User: The target is a DUF4332 domain-containing protein from Prochlorococcus, and the design is a 78-residue minibinder.

Target sequence: MNNKSLLKDLPKNFYQEEKILISNNIKTWDSLLSISDEEINHLIYGSLGSVRNLKRLKCIAYFICTLDIQLNEAALLMHSGLISNKAISRLTPQELVQKTGRFERILRTGRIPIIDLKKAHFLIEKAKKTLLDLPKSY

Starting design: MSKIEEAENLHAELAKEVLEAEDKSEKYEFQDVIVSYALYIIYDIKDPEDFIEVLERIANYVDEEFKKMVEKIIKVLQ

Computed backbone of the complex, before any changes:
Amino acid sequence: MNNKSLLKDLPKNFYQEEKILISNNIKTWDSLLSISDEEINHLIYGSLGSVRNLKRLKCIAYFICTLDIQLNEAALLMHSGLISNKAISRLTPQELVQKTGRFERILRTGRIPIIDLKKAHFLIEKAKKTLLDLPKSY
Amino acid sequence: MSKIEEAENLHAELAKEVLEAEDKSEKYEFQDVIVSYALYIIYDIKDPEDFIEVLERIANYVDEEFKKMVEKIIKVLQ
């Protein structure tokens, strides 16, 4: 399946941003990825939405579209401070696991880490591959 | 509305309040990130006690005004 999956099942804190995106006919992750930061500011101006939240959704869209991963994985990368495939490509699998495991350690949920060493290895290789093909505008 | 659903709604409100205060926090540079990421975890939480444990840990990373909001959520779950 390509990157046309629907923007749905977002955490409730994105309600206003989801509403803004839908009303502007931005309904898929790839369509959200296609809008510029200047367009984000325009969409939010005078609304109840947050520029920061919309940029977070765009970063999530970037990882979903370029790494072919799920929303929770993309969000974990973003919240771990990994905002580009370039940043991911420079890490060892051990470093990626350490960075993305921080919140599970802090929150102590007892859950199996979303990104283990095997997944980290594959994500780093995917990130490197996409950088060979990625347009500079990303 | 169930206890869990009500707690999720209150947590989303907390996340918005923390987000709107992000440039004003002097003490907890990543409180917004902790609160926001927890929203992805709590989707899968079915047991109020597990939700409370996450909330108690979040309370250690947020300004005092937000601790009061966290306590309110915990009371809903109890």

How does this design sit on the target?

Model: Nothing here is measured in a lab: both the structures and the effect of each substitution are computed.

The binder's second helix supplies most of the interface. Its Val33, Ile34, Tyr37 and Tyr40 cover a largely nonpolar target surface that includes Pro11, Leu71, Ala75, His79 and Phe103, while its Asp32 pairs with target Arg52 and Arg56. The first helix lies against the target loop carrying Lys12 and Asn13, and the third reaches target Ile106 and Leu107. Each round is compared with the parent sequence, meaning the best design up to that point.

User: What does Phe30Trp do?

Model: Binder Phe30, in the second helix, only grazes target Arg102 and Ile106. The substitution is predicted to leave binding about the same, so it is not kept. Tryptophan rests against target Phe103, but that contact apparently adds little.

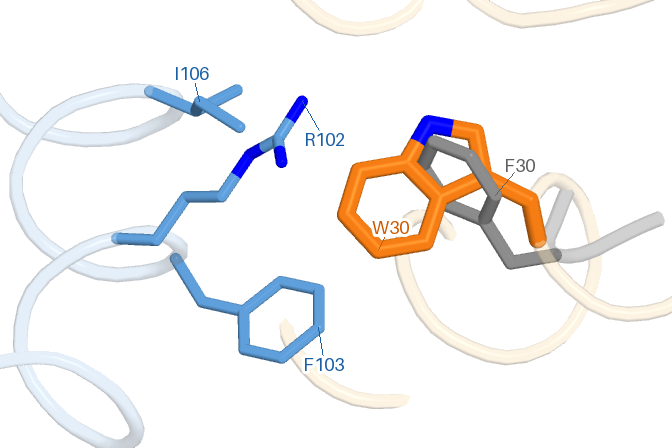
Phe30Trp beside target Arg102, Phe103 and Ile106, with the old side chain in gray, the new one in orange and target residues in blue. These views use one predicted model apiece and draw its polar contacts as dashes; the discussion ignores those that don't recur across predictions.

User: And Tyr37Thr?

Model: Binder Tyr37, midway along the second helix, lies against target Leu76, His79 and Phe103. Expected affinity hardly moves, and the parent sequence stays. Threonine retains only Phe103 of those partners, but binder Tyr40 now reaches target His79, which may compensate.

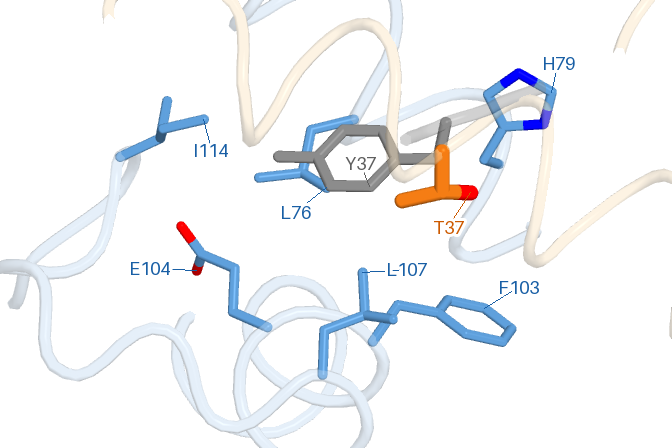
Tyr37Thr with target residues including Leu76, His79 and Phe103.

User: What about Ile34Leu and Tyr40Phe together?

Model: In the second helix, binder Ile34 touches target Phe103 and Ile106, while Tyr40 touches target Pro11, Leu71 and Ala75. This variant is expected to be a much stronger binder and becomes the parent sequence.

Leu34 sits against target Phe103 and Leu107. Phe40 keeps the tyrosine's partners and adds target Phe14 and His79, and binder Ser36 switches its hydrogen bond from target Arg56 to His79. Losing the hydroxyl may let the ring settle into a nonpolar pocket, though this round cannot divide the credit between the substitutions.

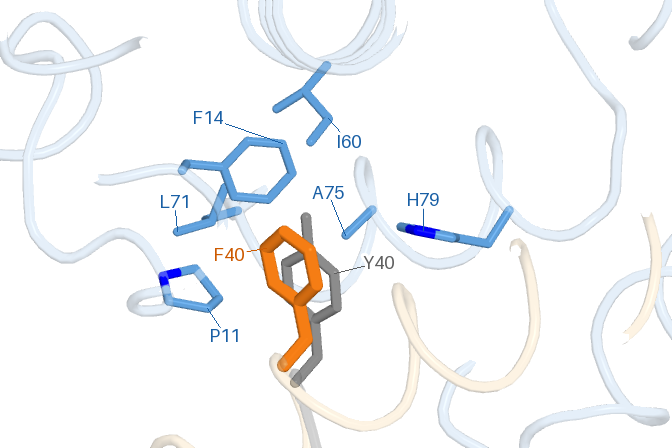
Tyr40Phe among target Pro11, Phe14, Ile60, Leu71, Ala75 and His79.

User: How does Glu8Tyr fare?

Model: Binder Glu8, in the first helix, leans on target Lys12. The substitution is predicted to weaken binding and is dropped. Tyrosine still touches that lysine, but salt bridges disappear between binder Glu5 and target Lys12 and between binder Asp23 and target Arg52. The cost may come from disturbing these other pairs.

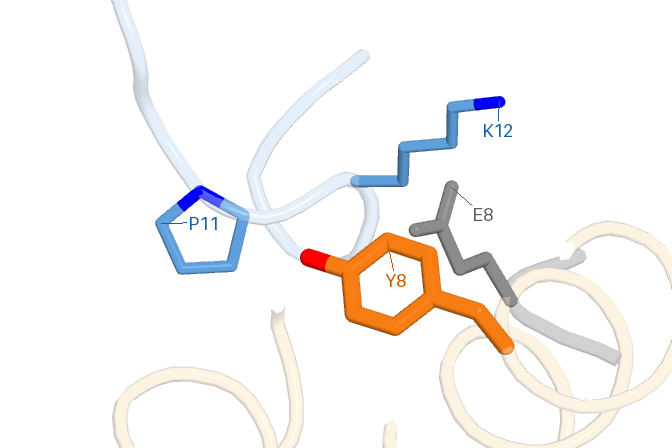
Glu8Tyr beside target Pro11 and Lys12.

User: What happens with Tyr43Lys?

Model: Binder Tyr43, late in the second helix, touches target Asp9 and Pro11 and hydrogen-bonds to the Asp9 backbone. Lysine is expected to enhance affinity, and it is carried forward. It keeps the Pro11 contact and hydrogen-bonds to target Asn72, as the backbone of binder Phe40 now does too. A flexible chain with a polar tip plausibly suits a site offering both a proline ring and an amide.

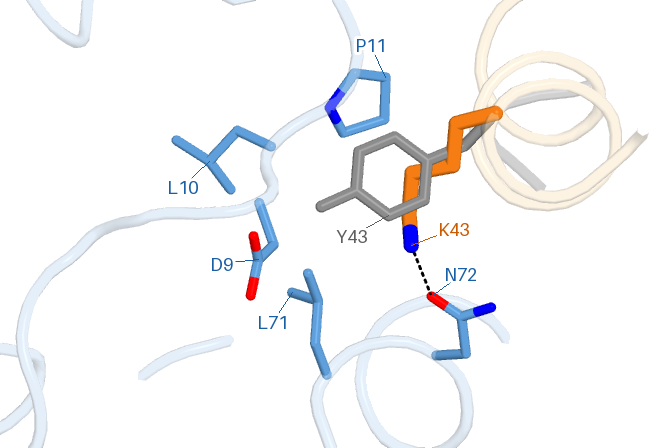
Tyr43Lys with target residues including Asp9, Pro11 and Asn72.

User: And Ala15Thr?

Model: Binder Ala15, in the first helix, sits against target Asn13. This substitution is predicted to diminish binding sharply, so alanine stays. Threonine makes only glancing contact with Asn13, and binder Leu19 loses target Ser50. A branched side chain may fit poorly here, and threonine also favors helices less than alanine does.

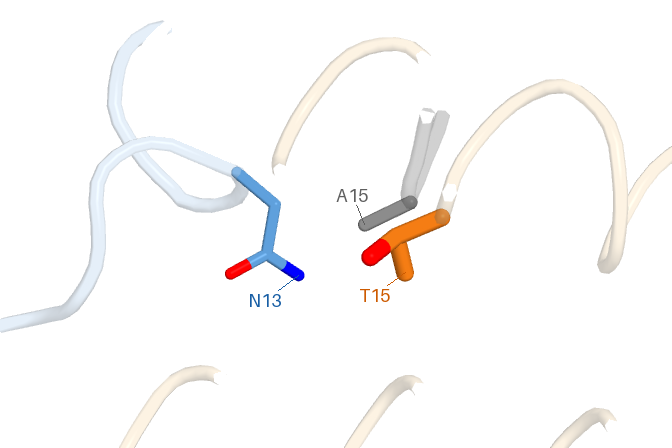
Ala15Thr beside target Asn13.

User: What does Phe40Tyr do?

Model: Binder Phe40 is surrounded by target Pro11, Phe14, Ile60, Leu71, Ala75 and His79. Restoring tyrosine is expected to reduce affinity, and the parent sequence keeps phenylalanine. The tyrosine lies against target Asn72 and loses Phe14, Ile60 and His79. This round isolates position 40 and suggests that the pocket accommodates a hydroxyl poorly.

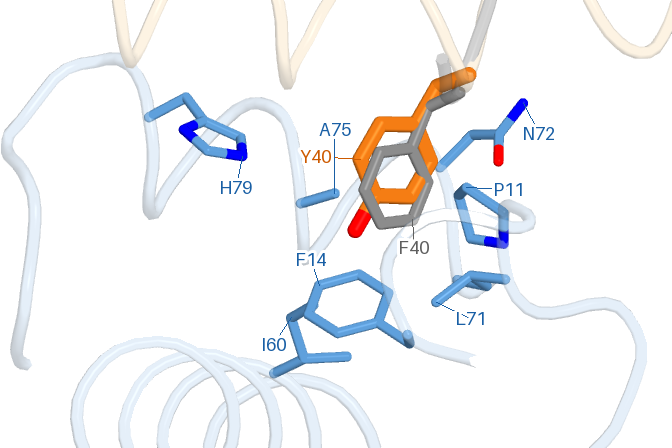
Phe40Tyr with target residues including Phe14, Ile60, Asn72 and His79.

User: What about Leu39Gly?

Model: Binder Leu39, in the second helix, contacts target Pro11 and Asn13. The substitution is predicted to boost binding and joins the parent sequence.

Glycine itself scarcely reaches either residue. However, target Asn13 gains a contact with binder His11 and a hydrogen bond to the backbone of binder Ser36, while binder Glu8 forms a salt bridge with target Lys12. Glycine usually costs helix stability, but removing the side chain may let the target loop settle closer.

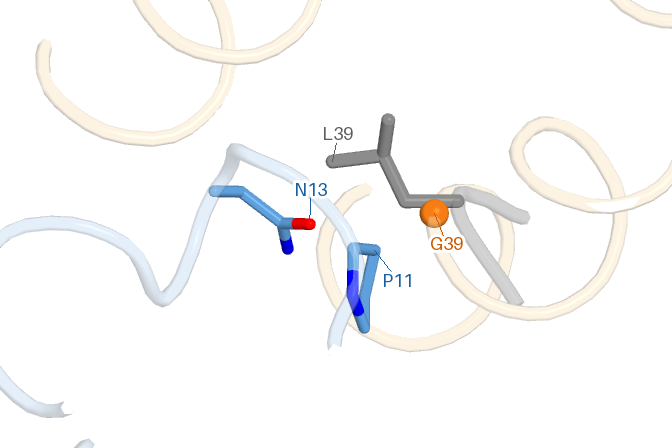
Leu39Gly beside target Pro11 and Asn13.

User: How does Ser36Asn compare?

Model: Binder Ser36, in the second helix, hydrogen-bonds to target His79 and, through its backbone, to target Asn13. Predicted binding is essentially unchanged, so serine remains. Asparagine keeps both bonds, adds one to target Asn53, and touches target Phe14 and Arg56. The cost of taking its amide out of water may offset those gains.

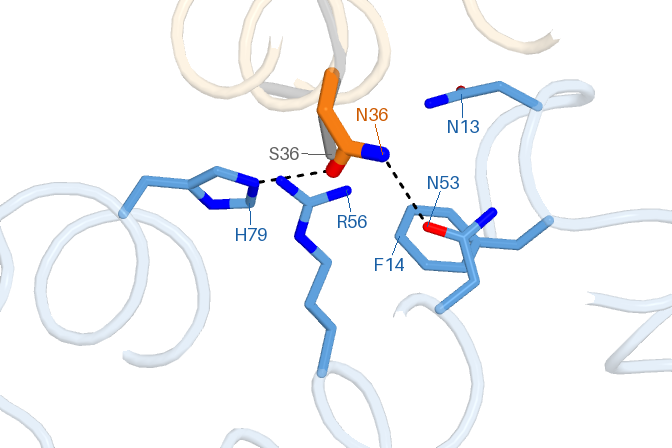
Ser36Asn among target Asn13, Phe14, Asn53, Arg56 and His79.

User: And Glu5Arg with Asp32Glu?

Model: Binder Glu5, in the first helix, forms a salt bridge with target Lys12, and binder Asp32 pairs with target Arg52 and Arg56. Together the substitutions are expected to leave affinity about level, and neither is kept. Glu32 preserves both bridges, while Arg5 puts a positive charge near target Lys12. That looks unfavorable, but the separate effects are unknown.

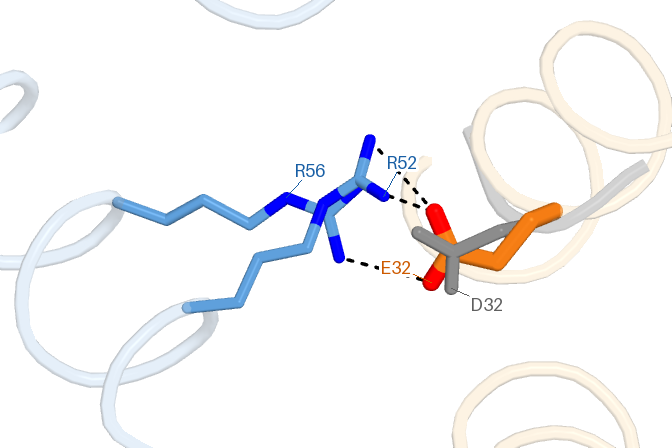
Asp32Glu beside target Arg52 and Arg56.

User: What happens with Glu8Phe?

Model: Binder Glu8 now both rests on target Lys12 and forms a salt bridge with it. No real change in binding is predicted, and glutamate stays. Phenylalanine keeps the contact without the charge pair. Unlike in the tyrosine round, the bridge from binder Glu5 survives, which may explain the difference, although the parent sequence has also changed.

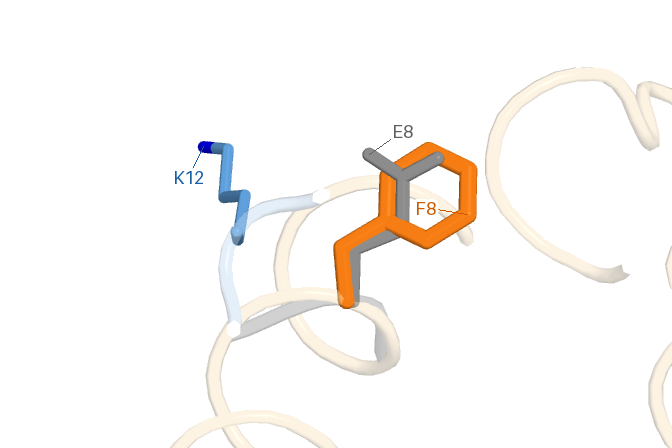
Glu8Phe beside target Lys12.

User: What about Gly39Phe?

Model: Binder Gly39 only brushes target Pro11 and Asn13. The variant is expected to be a weaker binder and is set aside. The ring touches target Pro11, Lys12 and Asn13, but binder His11, Ala12 and Ala15 all lose contact with that asparagine. As with leucine, bulk here seems to hold the target loop away from the first helix.

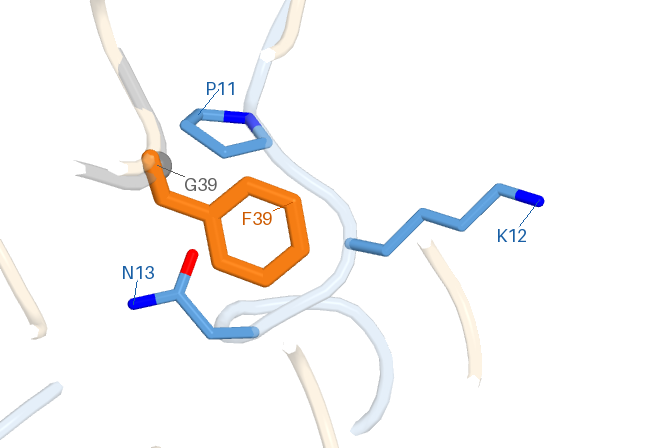
Gly39Phe with target Pro11, Lys12 and Asn13.

User: And Val33Ala?

Model: Binder Val33, in the second helix, meets target His79 and Phe103. Predicted affinity holds steady, and the parent sequence is retained. Alanine keeps only Phe103, while binder Ser36 now presses against target His79, perhaps making up for the smaller side chain.

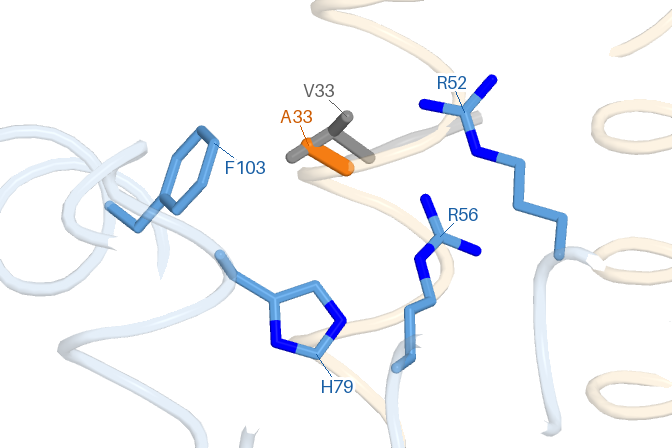
Val33Ala with target Arg52, Arg56, His79 and Phe103.

User: What do Val33Thr and Ser36Asn do together?

Model: Binder Val33 touches target His79 and Phe103, and binder Ser36 bonds to target Asn13 and His79. The variant is expected to bind about as well as the parent sequence, so it is not adopted. Threonine, similar to valine in shape, keeps the same partners. Asparagine again adds target Phe14, Asn53 and Arg56, without evident benefit to the pair.

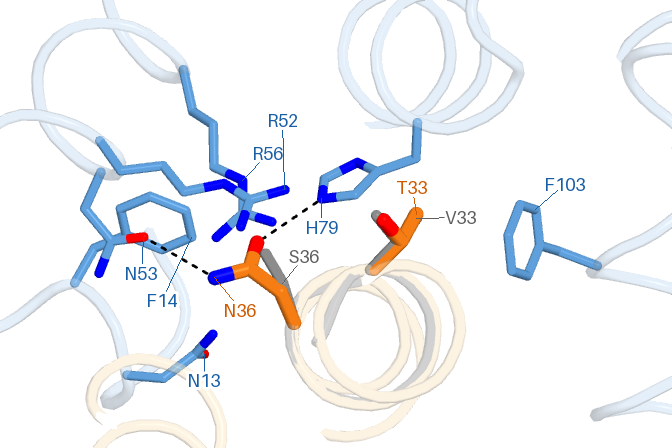
Val33Thr and Ser36Asn with target residues including Asn13, Asn53, His79 and Phe103.

User: How does Glu29Leu fare?

Model: Binder Glu29, early in the second helix, forms a salt bridge with target Arg52. The substitution has little predicted effect on binding and is not kept. Leucine hardly reaches the arginine. Binder Asp32 still pairs with it, which may make the lost bridge dispensable.

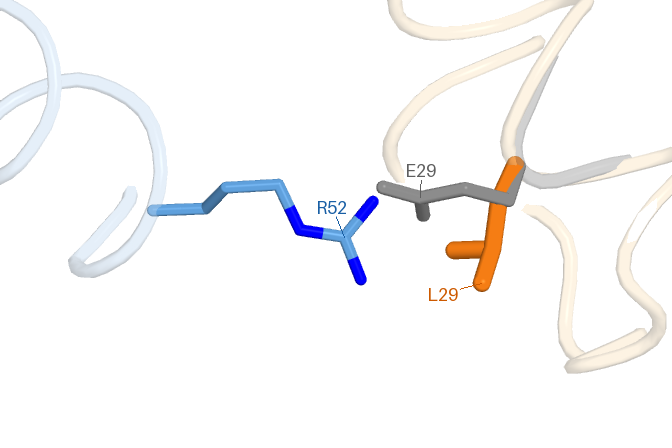
Glu29Leu beside target Arg52.

User: What about Asp44Ser?

Model: Binder Asp44, toward the end of the second helix, hydrogen-bonds to target Asn72. Affinity is expected to stay much the same, and aspartate remains. Serine makes no lasting target contact, but binder Lys43 and the Phe40 backbone still bond to that asparagine and may be enough.

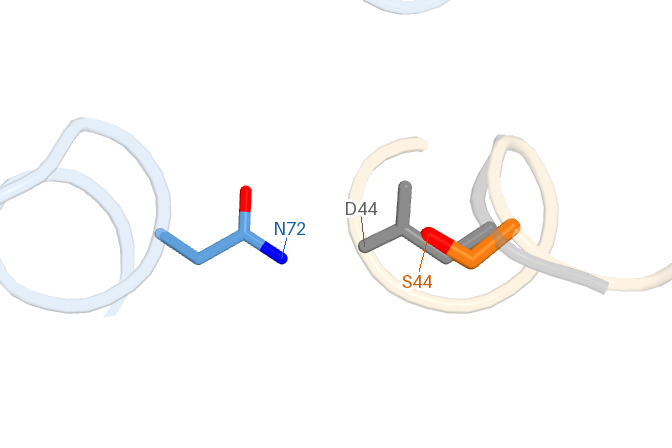
Asp44Ser beside target Asn72.

User: And Glu29Tyr?

Model: This again replaces the binder glutamate paired with target Arg52. Binding is predicted to be comparable, so the parent sequence stands. Tyrosine finds no steady partner on the target. Together with the leucine round, this suggests that position 29 contributes little.

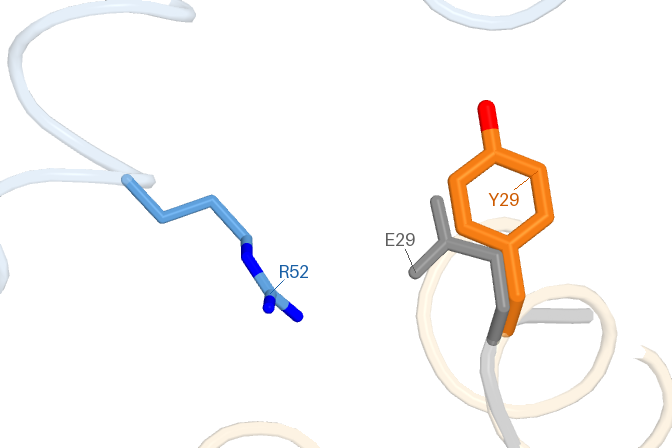
Glu29Tyr beside target Arg52.

User: What does Tyr37Phe do?

Model: Binder Tyr37 lies against target Ala75, Leu76, His79 and Phe103, and its backbone hydrogen-bonds to that histidine. The substitution is expected to be neutral for affinity and is not carried forward. Phenylalanine keeps those contacts and adds target Leu107, which binder Ala38 also gains and binder Ile41 loses. The hydroxyl appears unimportant here.

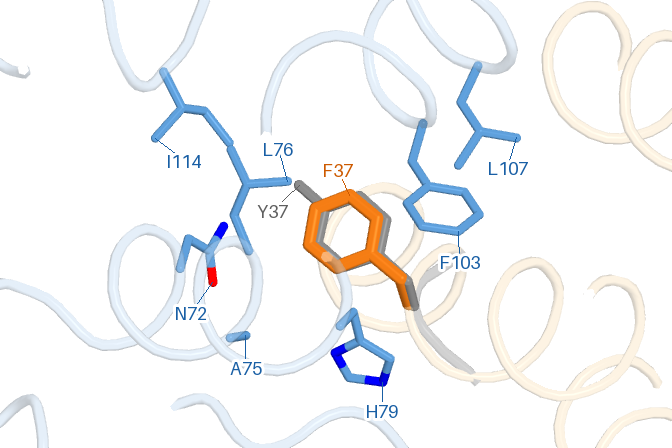
Tyr37Phe with target residues including Ala75, Leu76, His79, Phe103 and Leu107.

User: Which design ranks best overall?

Model: The one carrying Ile34Leu, Leu39Gly, Tyr40Phe and Tyr43Lys. It is expected to be a much stronger binder than the starting design, and its interface is predicted with confidence.

Final design: MSKIEEAENLHAELAKEVLEAEDKSEKYEFQDVLVSYAGFIIKDIKDPEDFIEVLERIANYVDEEFKKMVEKIIKVLQ

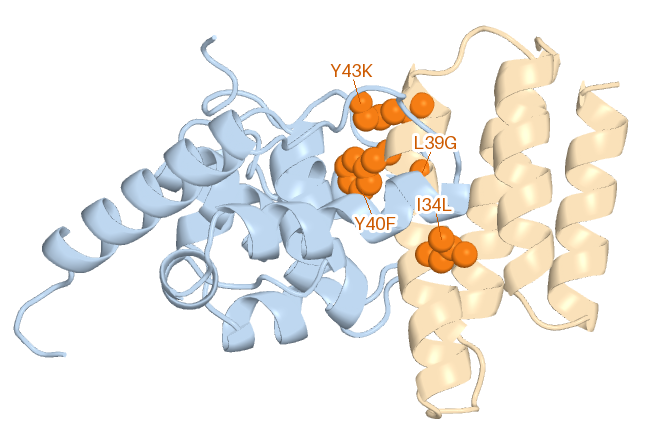
The whole final complex, with the target in pale blue, the binder in pale orange and side chains that differ from the start as orange spheres.

User: What does this target want from a binder?

Model: The predictions favor a helix that places phenylalanine at position 40 in the pocket formed by target Pro11, Phe14, Ile60, Leu71, Ala75 and His79. They also favor small residues facing target Asn13, namely glycine at binder position 39 and alanine at 15, and lysine over tyrosine at 43, within reach of target Asn72.

Binder Leu34 covers target Phe103 and Leu107, though its own contribution is never isolated. An acidic residue at binder position 32 pairs with target Arg52 and Arg56, but no round tests removing that charge. Binder positions 29, 30, 33, 36, 37 and 44 tolerate the substitutions tried, and extra contacts there do not by themselves raise predicted affinity.

The predictions argue against a hydroxyl on the ring at binder position 40, bulk at 39, tyrosine at 8 and, most strongly, threonine at 15. Overall, they favor filling the nonpolar pocket while leaving room for the target loop beside it.